The target was Protein takeout from Aculeata, possibly a single domain of it: MPHYEFLLALFVTNCLSVALPVSEIPSFLKICHQNDPFLNDCLMESVVSLRPYLKNGIPGLGIPACEPFRLEEIEIDQTSGPIHIHARYNNVSIYGGTNFVPKSIRFDLEENIIRLNLYIPRLEMIANYIMDGRILMLPITGNGVAHGNFTDIDVIMALQLTRYCDERTGLIHQRVEDIYVEFDIGYATVYLDNLFDGDETLSAAMNLFLNDNWNMVIEEIRPKLEETIATLIIDFTNVIFSMFPENVLLPS

The starting binder was a 123-residue nanobody (VHH): EVQLVESGGGLVQPGGSLRLSCAASGFTFKKYPMSWVRQAPGKGLEWIGTIARLGVTIYNPSLKSLVTISRDNSKNTLYLQMNSLRAEDTATYYCAALSGGKNEDPSSPYDYWGQGTTVTVSS

The two are predicted to dock like this:
């Protein structure tokens, strides 16, 4: 037997002797089984039962409160098409995300893909912003507080998973390798304070323009918005998946 | 040349505070979630927390009240603030860059590791 295969066998044996932190799974979390013919229904029930705990956070998993959901910074650099802006949003608070309604959840075990369809009745966003550029031919500049309200949001996601062996424990974990995100917004309003150094006439005109044309603006920055949503979902999911092996989160 | 260089370690008295820094170079820092991990003498690796690319931070629940992780993307620097330090916090502290969900090596969640900085808590 080659010595590296022998050494690998010894390493795997030692890794498997490490105790699992299984007792850290909160009791309210519904555990679903891969061999359950009703797996997708179980996953749906698990997500629904988890939703009220997301509002205040899940200390046992290290998950912060999600109402409001807080982000430190979002940067938008749009330099092509009719919108040319550099915008930075800081101290972002997002309200209403925990009122999501899961429409479908499917785990394709063969392809190792989670498919998710969510409905969000309303999101409210508040952030500090700084922005400079133009929308169509109209200059825009501002530094203040941004408000957004978004209603009737449909989100479709597909999370491509892959497996790895944690070198510390020898246990198999899932990881999100890639994600597809698509969203649709039924209606939106936005308000930016302190546009144009506080010029009331220009500020009112620009805010009216943005609200009259919200759909065009959203569609032009859609790739960046979907990228931001994807980044958020991947990062959050992968921290959780790194904490617990697959045989704990989704046993056979 | 990818580098993660931790600094700010040293000797500190029990009850004291310490701020560690991790300077990153050779890769696009803002595109990576970043973690702090520690290893006490004779112990395995212990995950401290992870800060996502957009600033969401998730902590090891047993450490949450004692530590704060932050990042400054303009300086390519990751920080760990530790308060009310105790002897059991003596360890080598590492920063690490997680894979950002792209096609990376599936055998590990971390693309890059620092060399570590040692913190000793003793009277």
């Amino acid at each position: 037997m080659p010595h590296y295969e022998f050494l690998l066998a010894l390493f795997v044996t030692n890794c498997l002797s490490v105790a699992l932190p299984v007792s850290e799974i909160p009791s309210f979390l519904k555990i679903c089984h891969q061999n359950d013919p009703f797996l997708n229904d179980c996953l749906m029930e698990s997500v629904v039962s988890l939703r009220p705990y997301l509002k205040n956070g899940i200390p046992g998993l290290g998950i912060p409160a999600c109402e409001p959901f807080r982000l430190e910074e979002i940067e938008i650099d749009q330099t092509s098409g009719p919108i040319h802006i550099h915008a930075r949003y800081n101290n972002v608070s997002i309200y209403g995300g925990t009122n999501f309604v899961p429409k479908s959840i499917r785990f394709d075990l063969e392809e190792n893909i989670i498919r998710l369809n969510l409905y969000i009745p309303r999101l409210e966003m508040i952030a500090n912003y700084i922005m400079d550029g133009r929308i169509l031919m109209l200059p825009i500049t501002g530094n203040g507080v941004a408000h957004g309200n978004f209603t009737d949001i449909d989100v479709i996601m597909a999370l491509q998973l892959t497996r790895y062996c944690d070198e510390r424990t020898g246990l198999i974990h899932q990881r999100v390798e890639d994600i597809y995100v698509e969203f649709d917004i039924g209606y939106a309003t936005v308000y930016l304070d302190n546009l144009f150094d506080g010029d009331e006439t220009l500020s009112a005109a620009m805010n009216l323009f943005l609200n009259d044309n919200w759909n065009m603006v959203i569609e032009e920055i859609r790739p960046k918005l979907e990228e931001t949503i994807a980044t958020l979902i991947i990062d959050f999911t992968n921290v959780i998946f790194s904490m617990f092996p697959e045989n704990v989160l989704l046993p056979s | 040349e990818v580098q993660l260089v931790e600094s700010g370690g040293g000797l500190v008295q029990p009850g004291g505070s310490l701020r560690l820094s991790c300077a990153a170079s050779g890769f696009t820092f803002k595109k990576y979630p970043m973690s702090w991990v520690r290893q006490a003498p004779g112990k395995g690796l212990e995950w401290i927390g992870t800060i996502a690319r957009l600033g969401v931070t998730i902590y090891n629940p047993s450490l949450k009240s004692l530590v704060t992780i932050s990042r400054d993307n303009s300086k390519n620097t990751l920080y760990l603030q530790m308060n009310s330090l105790r002897a059991e916090d003596t360890a080598t502290y590492y920063c690490a860059a997680l894979s950002g969900g792209k096609n990376e090596d599936p055998s590990s969640p971390y693309d890059y590791w620092g060399q570590g900085t040692t913190v000793t808590v003793s009277s």

Residues are numbered sequentially along each chain, not by an antibody scheme. All structures and binding outcomes here were computed, and none was measured in an assay.

The site centred on a helical stretch of the target, where the acidic D235 lay among the nonpolar L232, F236, V239 and M243, with strand residues F69 and E72 nearby. The binder approached it mainly through CDR2: R53 formed a salt bridge with target D235, L54 made a backbone-to-backbone hydrogen bond with target E72, and V56 and I58 covered hydrophobic surface. Framework W47 rested on target V239 and M243, and P109 in CDR3 met target Y164.

## Variant 1: R53K and I58V

With R53K and I58V in CDR2, computed binding went down sharply. R53 had lain against target T231 and held D235 through both the salt bridge and a backbone hydrogen bond, while I58 had covered target G62, F236 and V239. The variant could not be placed reliably. Lysine keeps the charge without arginine's forked hydrogen-bonding group, and valine has less reach than isoleucine, so either could have been responsible.

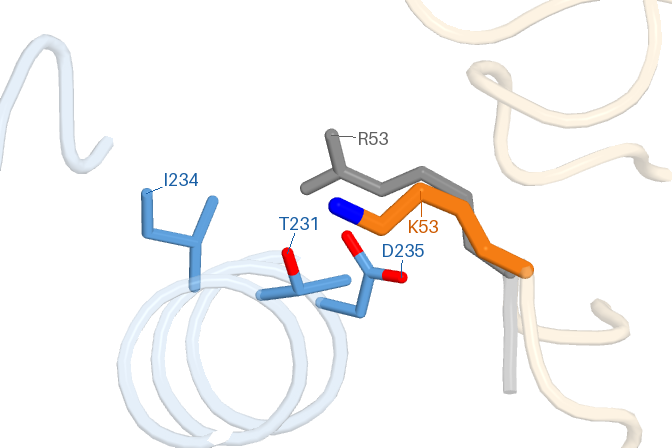
R53K laid onto the earlier design's pose near target T231, I234 and D235, with the old side chain gray, the new one orange and target residues blue. Only one of the repeated predictions is pictured each time, with dashes for its possible hydrogen bonds; the text goes by what most predictions agree on, which may be fewer bonds.

## Variant 2: G100M

The CDR3 replacement G100M was computed to be unfavorable. The glycine had only grazed target I234, and no dependable pose emerged with methionine. The loop may have needed glycine's small size or flexibility, but the contacts did not settle this.

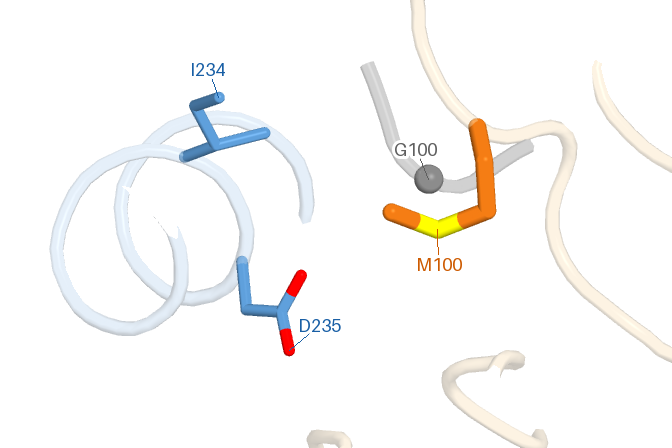
G100M beside target I234 and D235.

## Variant 3: R53E and I58L

Combining R53E with I58L gave what was expected to be a much weaker binder than the start. Its position on the target was uncertain. Glutamate would put a negative charge where arginine had paired with target D235, making it the likelier cause, although the hydrophobic side chain at binder position 58 also changed shape.

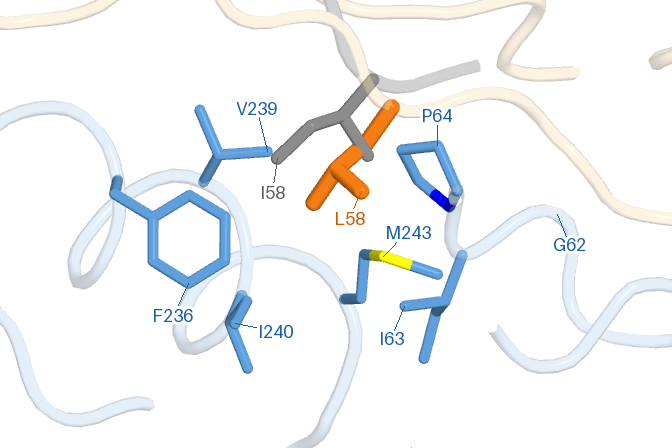
I58L among target G62, F236, V239 and I240.

## Variant 4: I58L

On its own, I58L left computed binding essentially unchanged, and the start remained the best design so far. Leucine kept isoleucine's contacts with target G62, F236 and V239 and also reached I240, to no evident benefit. This tolerance pointed to R53E as the damaging replacement in the preceding variant.

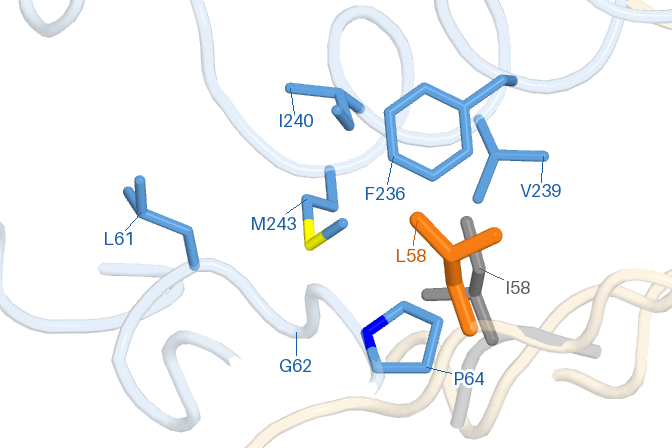
I58L with target G62, F236, V239, I240 and M243.

## Variant 5: V56P and N103L

V56P in CDR2 and N103L in CDR3 were together computed to be strongly unfavorable. V56 had leaned on target F69, whereas N103 had no consistent partner. Proline restricts the backbone and leucine removes a polar group, but without a trustworthy pose their effects could not be separated.

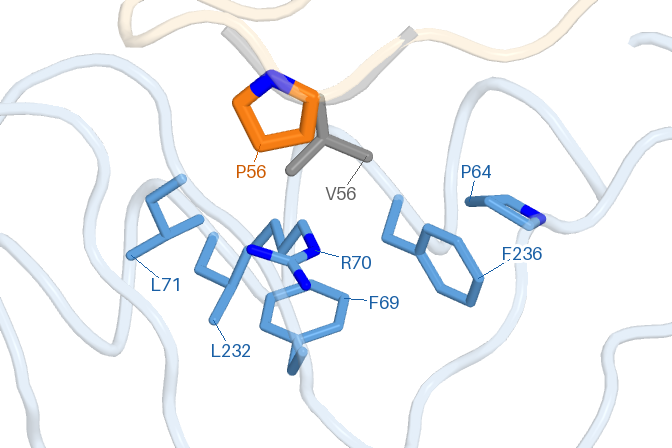
V56P laid onto the earlier design's pose near target F69, L71, L232 and F236.

## Variant 6: V56P and I58M

When V56P was paired with I58M, computed binding went up substantially, and both were carried forward in the best design so far. P56 retained valine's contact with target F69 and added L71 and F236. M58 kept target G62, F236 and V239 and extended to I240, while framework P61 picked up target V22.

A compact ring and a long, flexible side chain plausibly fitted this hydrophobic patch more closely, though neither could take sole credit. Since proline was acceptable here, the loss in variant 5 probably came from N103L, or from proline needing methionine nearby.

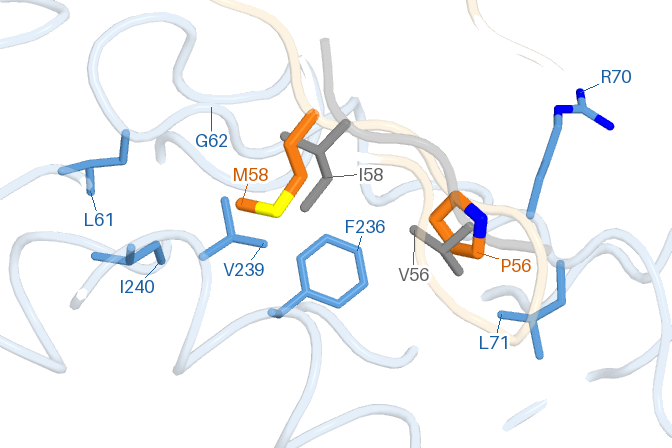
V56P and I58M against target G62, L71, F236, V239 and I240.

## Variant 7: M58T

The M58T variant was expected to be a far weaker binder than the best design so far. Methionine had spanned target G62, F236, V239 and I240, and with threonine no reliable complex was found. A short, branched side chain bearing a hydroxyl probably could not fill that largely nonpolar space.

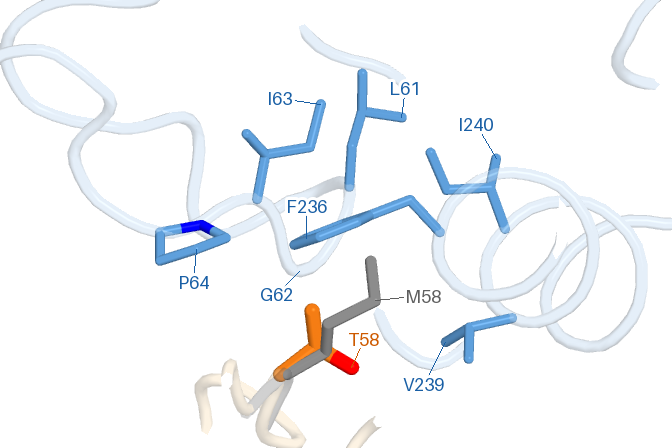
M58T laid onto the earlier design's pose among target G62, F236, V239 and I240.

## Variant 8: G55N and Y59V

Computed binding went down with the CDR2 replacements G55N and Y59V. N55 lay against target E72 and hydrogen-bonded to it, where glycine had hardly reached. Y59 had brushed target P59 and G62, and valine brushed only G62.

Elsewhere, binder P56 gained target L232, but the binder's R53, L54 and P61 lost their packing against target D235, T231 and V22, respectively. Those losses may have outweighed the new hydrogen bond, and either replacement could have caused them.

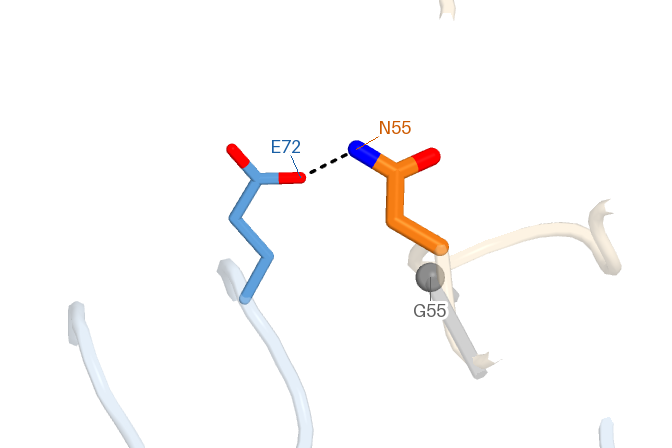
G55N next to target E72.

## Variant 9: R53H and L98W

R53H, together with L98W in CDR3, was computed to be highly unfavorable. The variant had no well-defined placement. Histidine is shorter than arginine and mostly uncharged, so it was unlikely to preserve the salt bridge to target D235. L98 had made only glancing contact with target V239, and tryptophan's bulk may have added a separate problem.

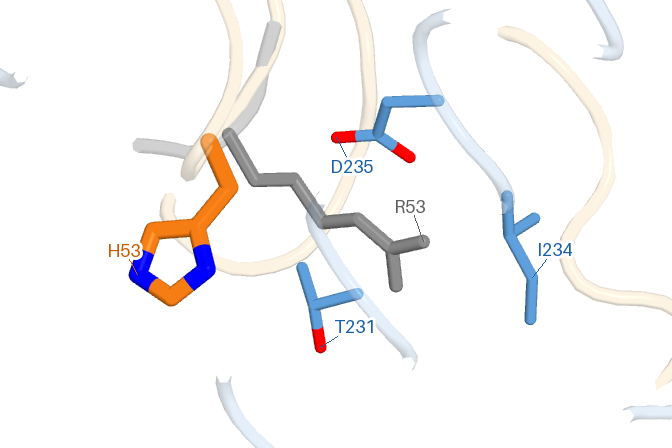
R53H laid onto the earlier design's pose beside target T231, I234 and D235.

## Variant 10: P56I

P56I produced what was expected to be a weaker binder. Isoleucine still touched target F69 and L71 but exchanged F236 for L232, and binder P61 lost target V22. Hydrophobicity alone therefore seemed insufficient: proline's fit against target F236, or its constraint on the loop, probably mattered.

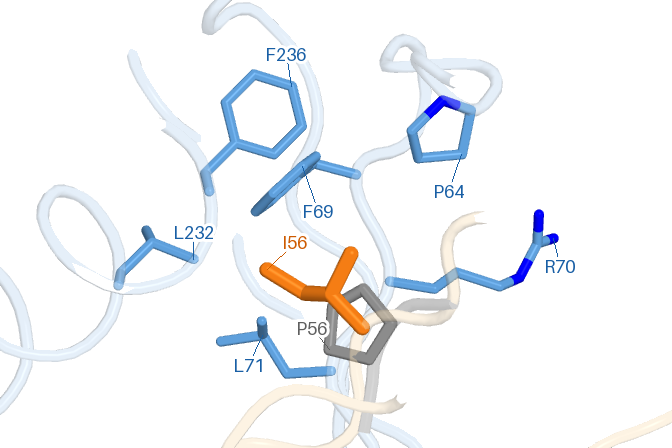
P56I among target F69, L71, L232 and F236.

## Variant 11: Y110K

After Y110K in CDR3, computed binding went down steeply. Neither tyrosine nor lysine made a lasting contact with the target, yet the pose shifted, separating binder P109 from target Y164 and binder P61 from target V22. The effect was presumably indirect, perhaps because the aromatic ring had supported the shape of CDR3.

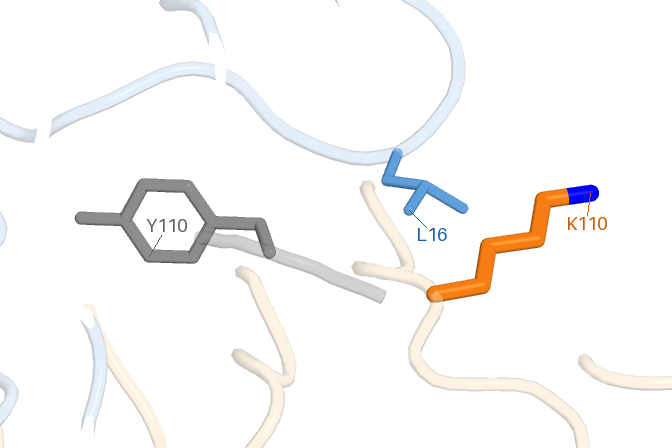
Y110K with the old binder laid onto the new pose and target L16 shown.

## Variant 12: T57I

T57I in CDR2 was computed to be favorable, and it joined P56 and M58 in the best design so far. Both side chains merely skimmed target G62 and P64, and binder P61 lost target V22, so the contacts did not explain the gain. Isoleucine keeps threonine's branching without its hydroxyl and might have steadied the segment between those two packing residues.

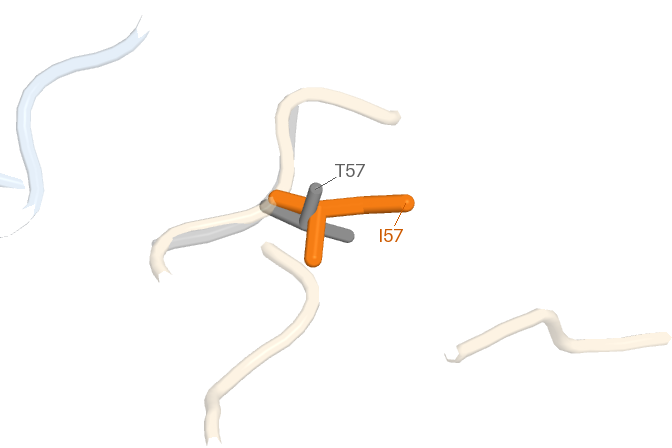
T57I, with no target residue close enough to be drawn.

## Variant 13: M58L

With M58L, computed binding went down. Leucine maintained the contacts with target G62, F236 and V239 but no longer reached I240. It had reached I240 in variant 4 without a predicted gain, so methionine's advantage probably lay in how its longer, unbranched chain fitted the whole patch.

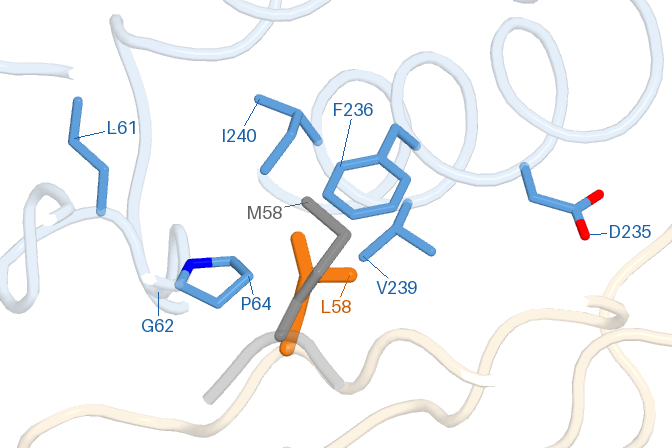
M58L facing target G62, F236, V239 and I240.

## Variant 14: R53F and G100T

The variant carrying R53F and G100T was expected to be a much weaker binder. No convincing arrangement with the target emerged. Phenylalanine could not reproduce arginine's charge pairing with target D235, and threonine added bulk where glycine had lightly touched target I234. Earlier variants gave reason to suspect both.

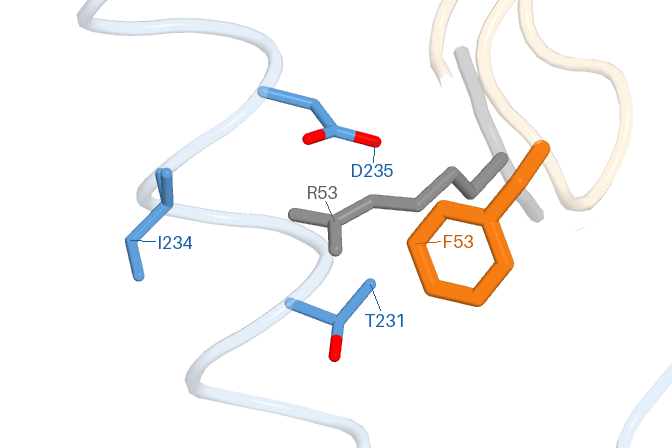
R53F laid onto the earlier design's pose near target T231, I234 and D235.

## Variant 15: A52L

Computed binding went up with A52L in CDR2, and the replacement was kept. Alanine had rested on target D235, and leucine held that contact while extending to F236, the ring already met by binder P56 and M58. In CDR3, S107 gained a backbone-to-backbone hydrogen bond with target E167, and S108 a backbone hydrogen bond to target R175. The larger side chain probably filled spare room beside the helix and may have helped CDR3 settle.

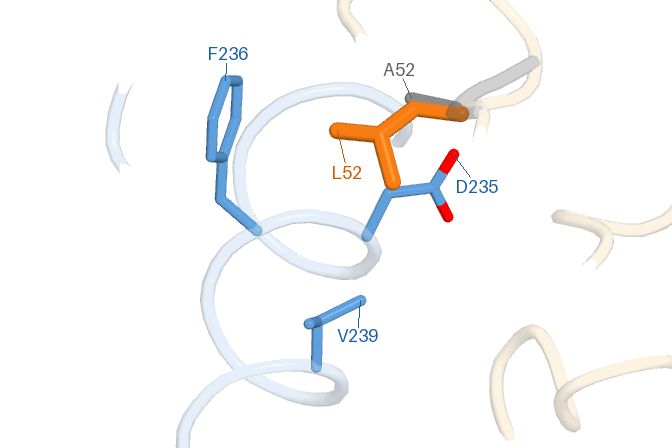
A52L against target D235, F236 and V239.

## The final design

The best design overall carried A52L, V56P, T57I and I58M, and was expected to be a far stronger binder than the start: EVQLVESGGGLVQPGGSLRLSCAASGFTFKKYPMSWVRQAPGKGLEWIGTILRLGPIMYNPSLKSLVTISRDNSKNTLYLQMNSLRAEDTATYYCAALSGGKNEDPSSPYDYWGQGTTVTVSS

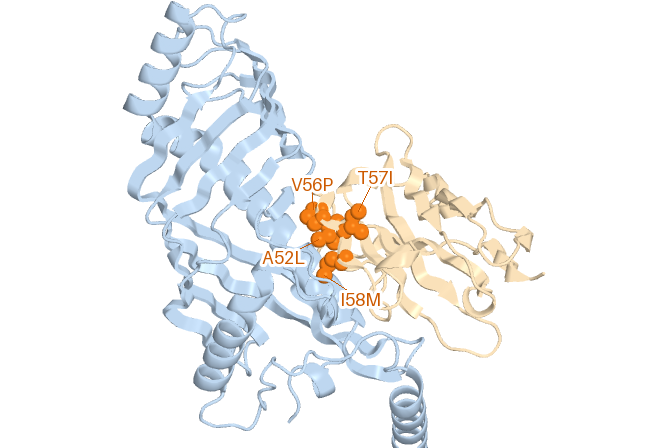
The whole final complex, with the target pale blue, the binder pale orange and side chains that differ from the start as orange spheres.

The final interface was predicted with confidence. CDR2 covered the helix and the adjoining strand, framework W47 lay on target V22, V239 and M243, and CDR3 supplied a polar edge that included a hydrogen bond from binder N103 to target R175.

For this target, the predictions favored a charged anchor surrounded by closely fitting nonpolar side chains. On the binder, that meant arginine at 53 facing target D235, with the L54 backbone paired to target E72. Around target F236, they favored leucine at 52, proline at 56 and methionine at 58, with isoleucine at 57 helping for less clear reasons.

They disfavored a short polar residue at binder position 58 and every variant lacking R53, although each of the latter carried a second replacement. They also argued against enlarging binder G100 or putting lysine in place of Y110, even though those CDR3 residues had little or no direct contact with the target.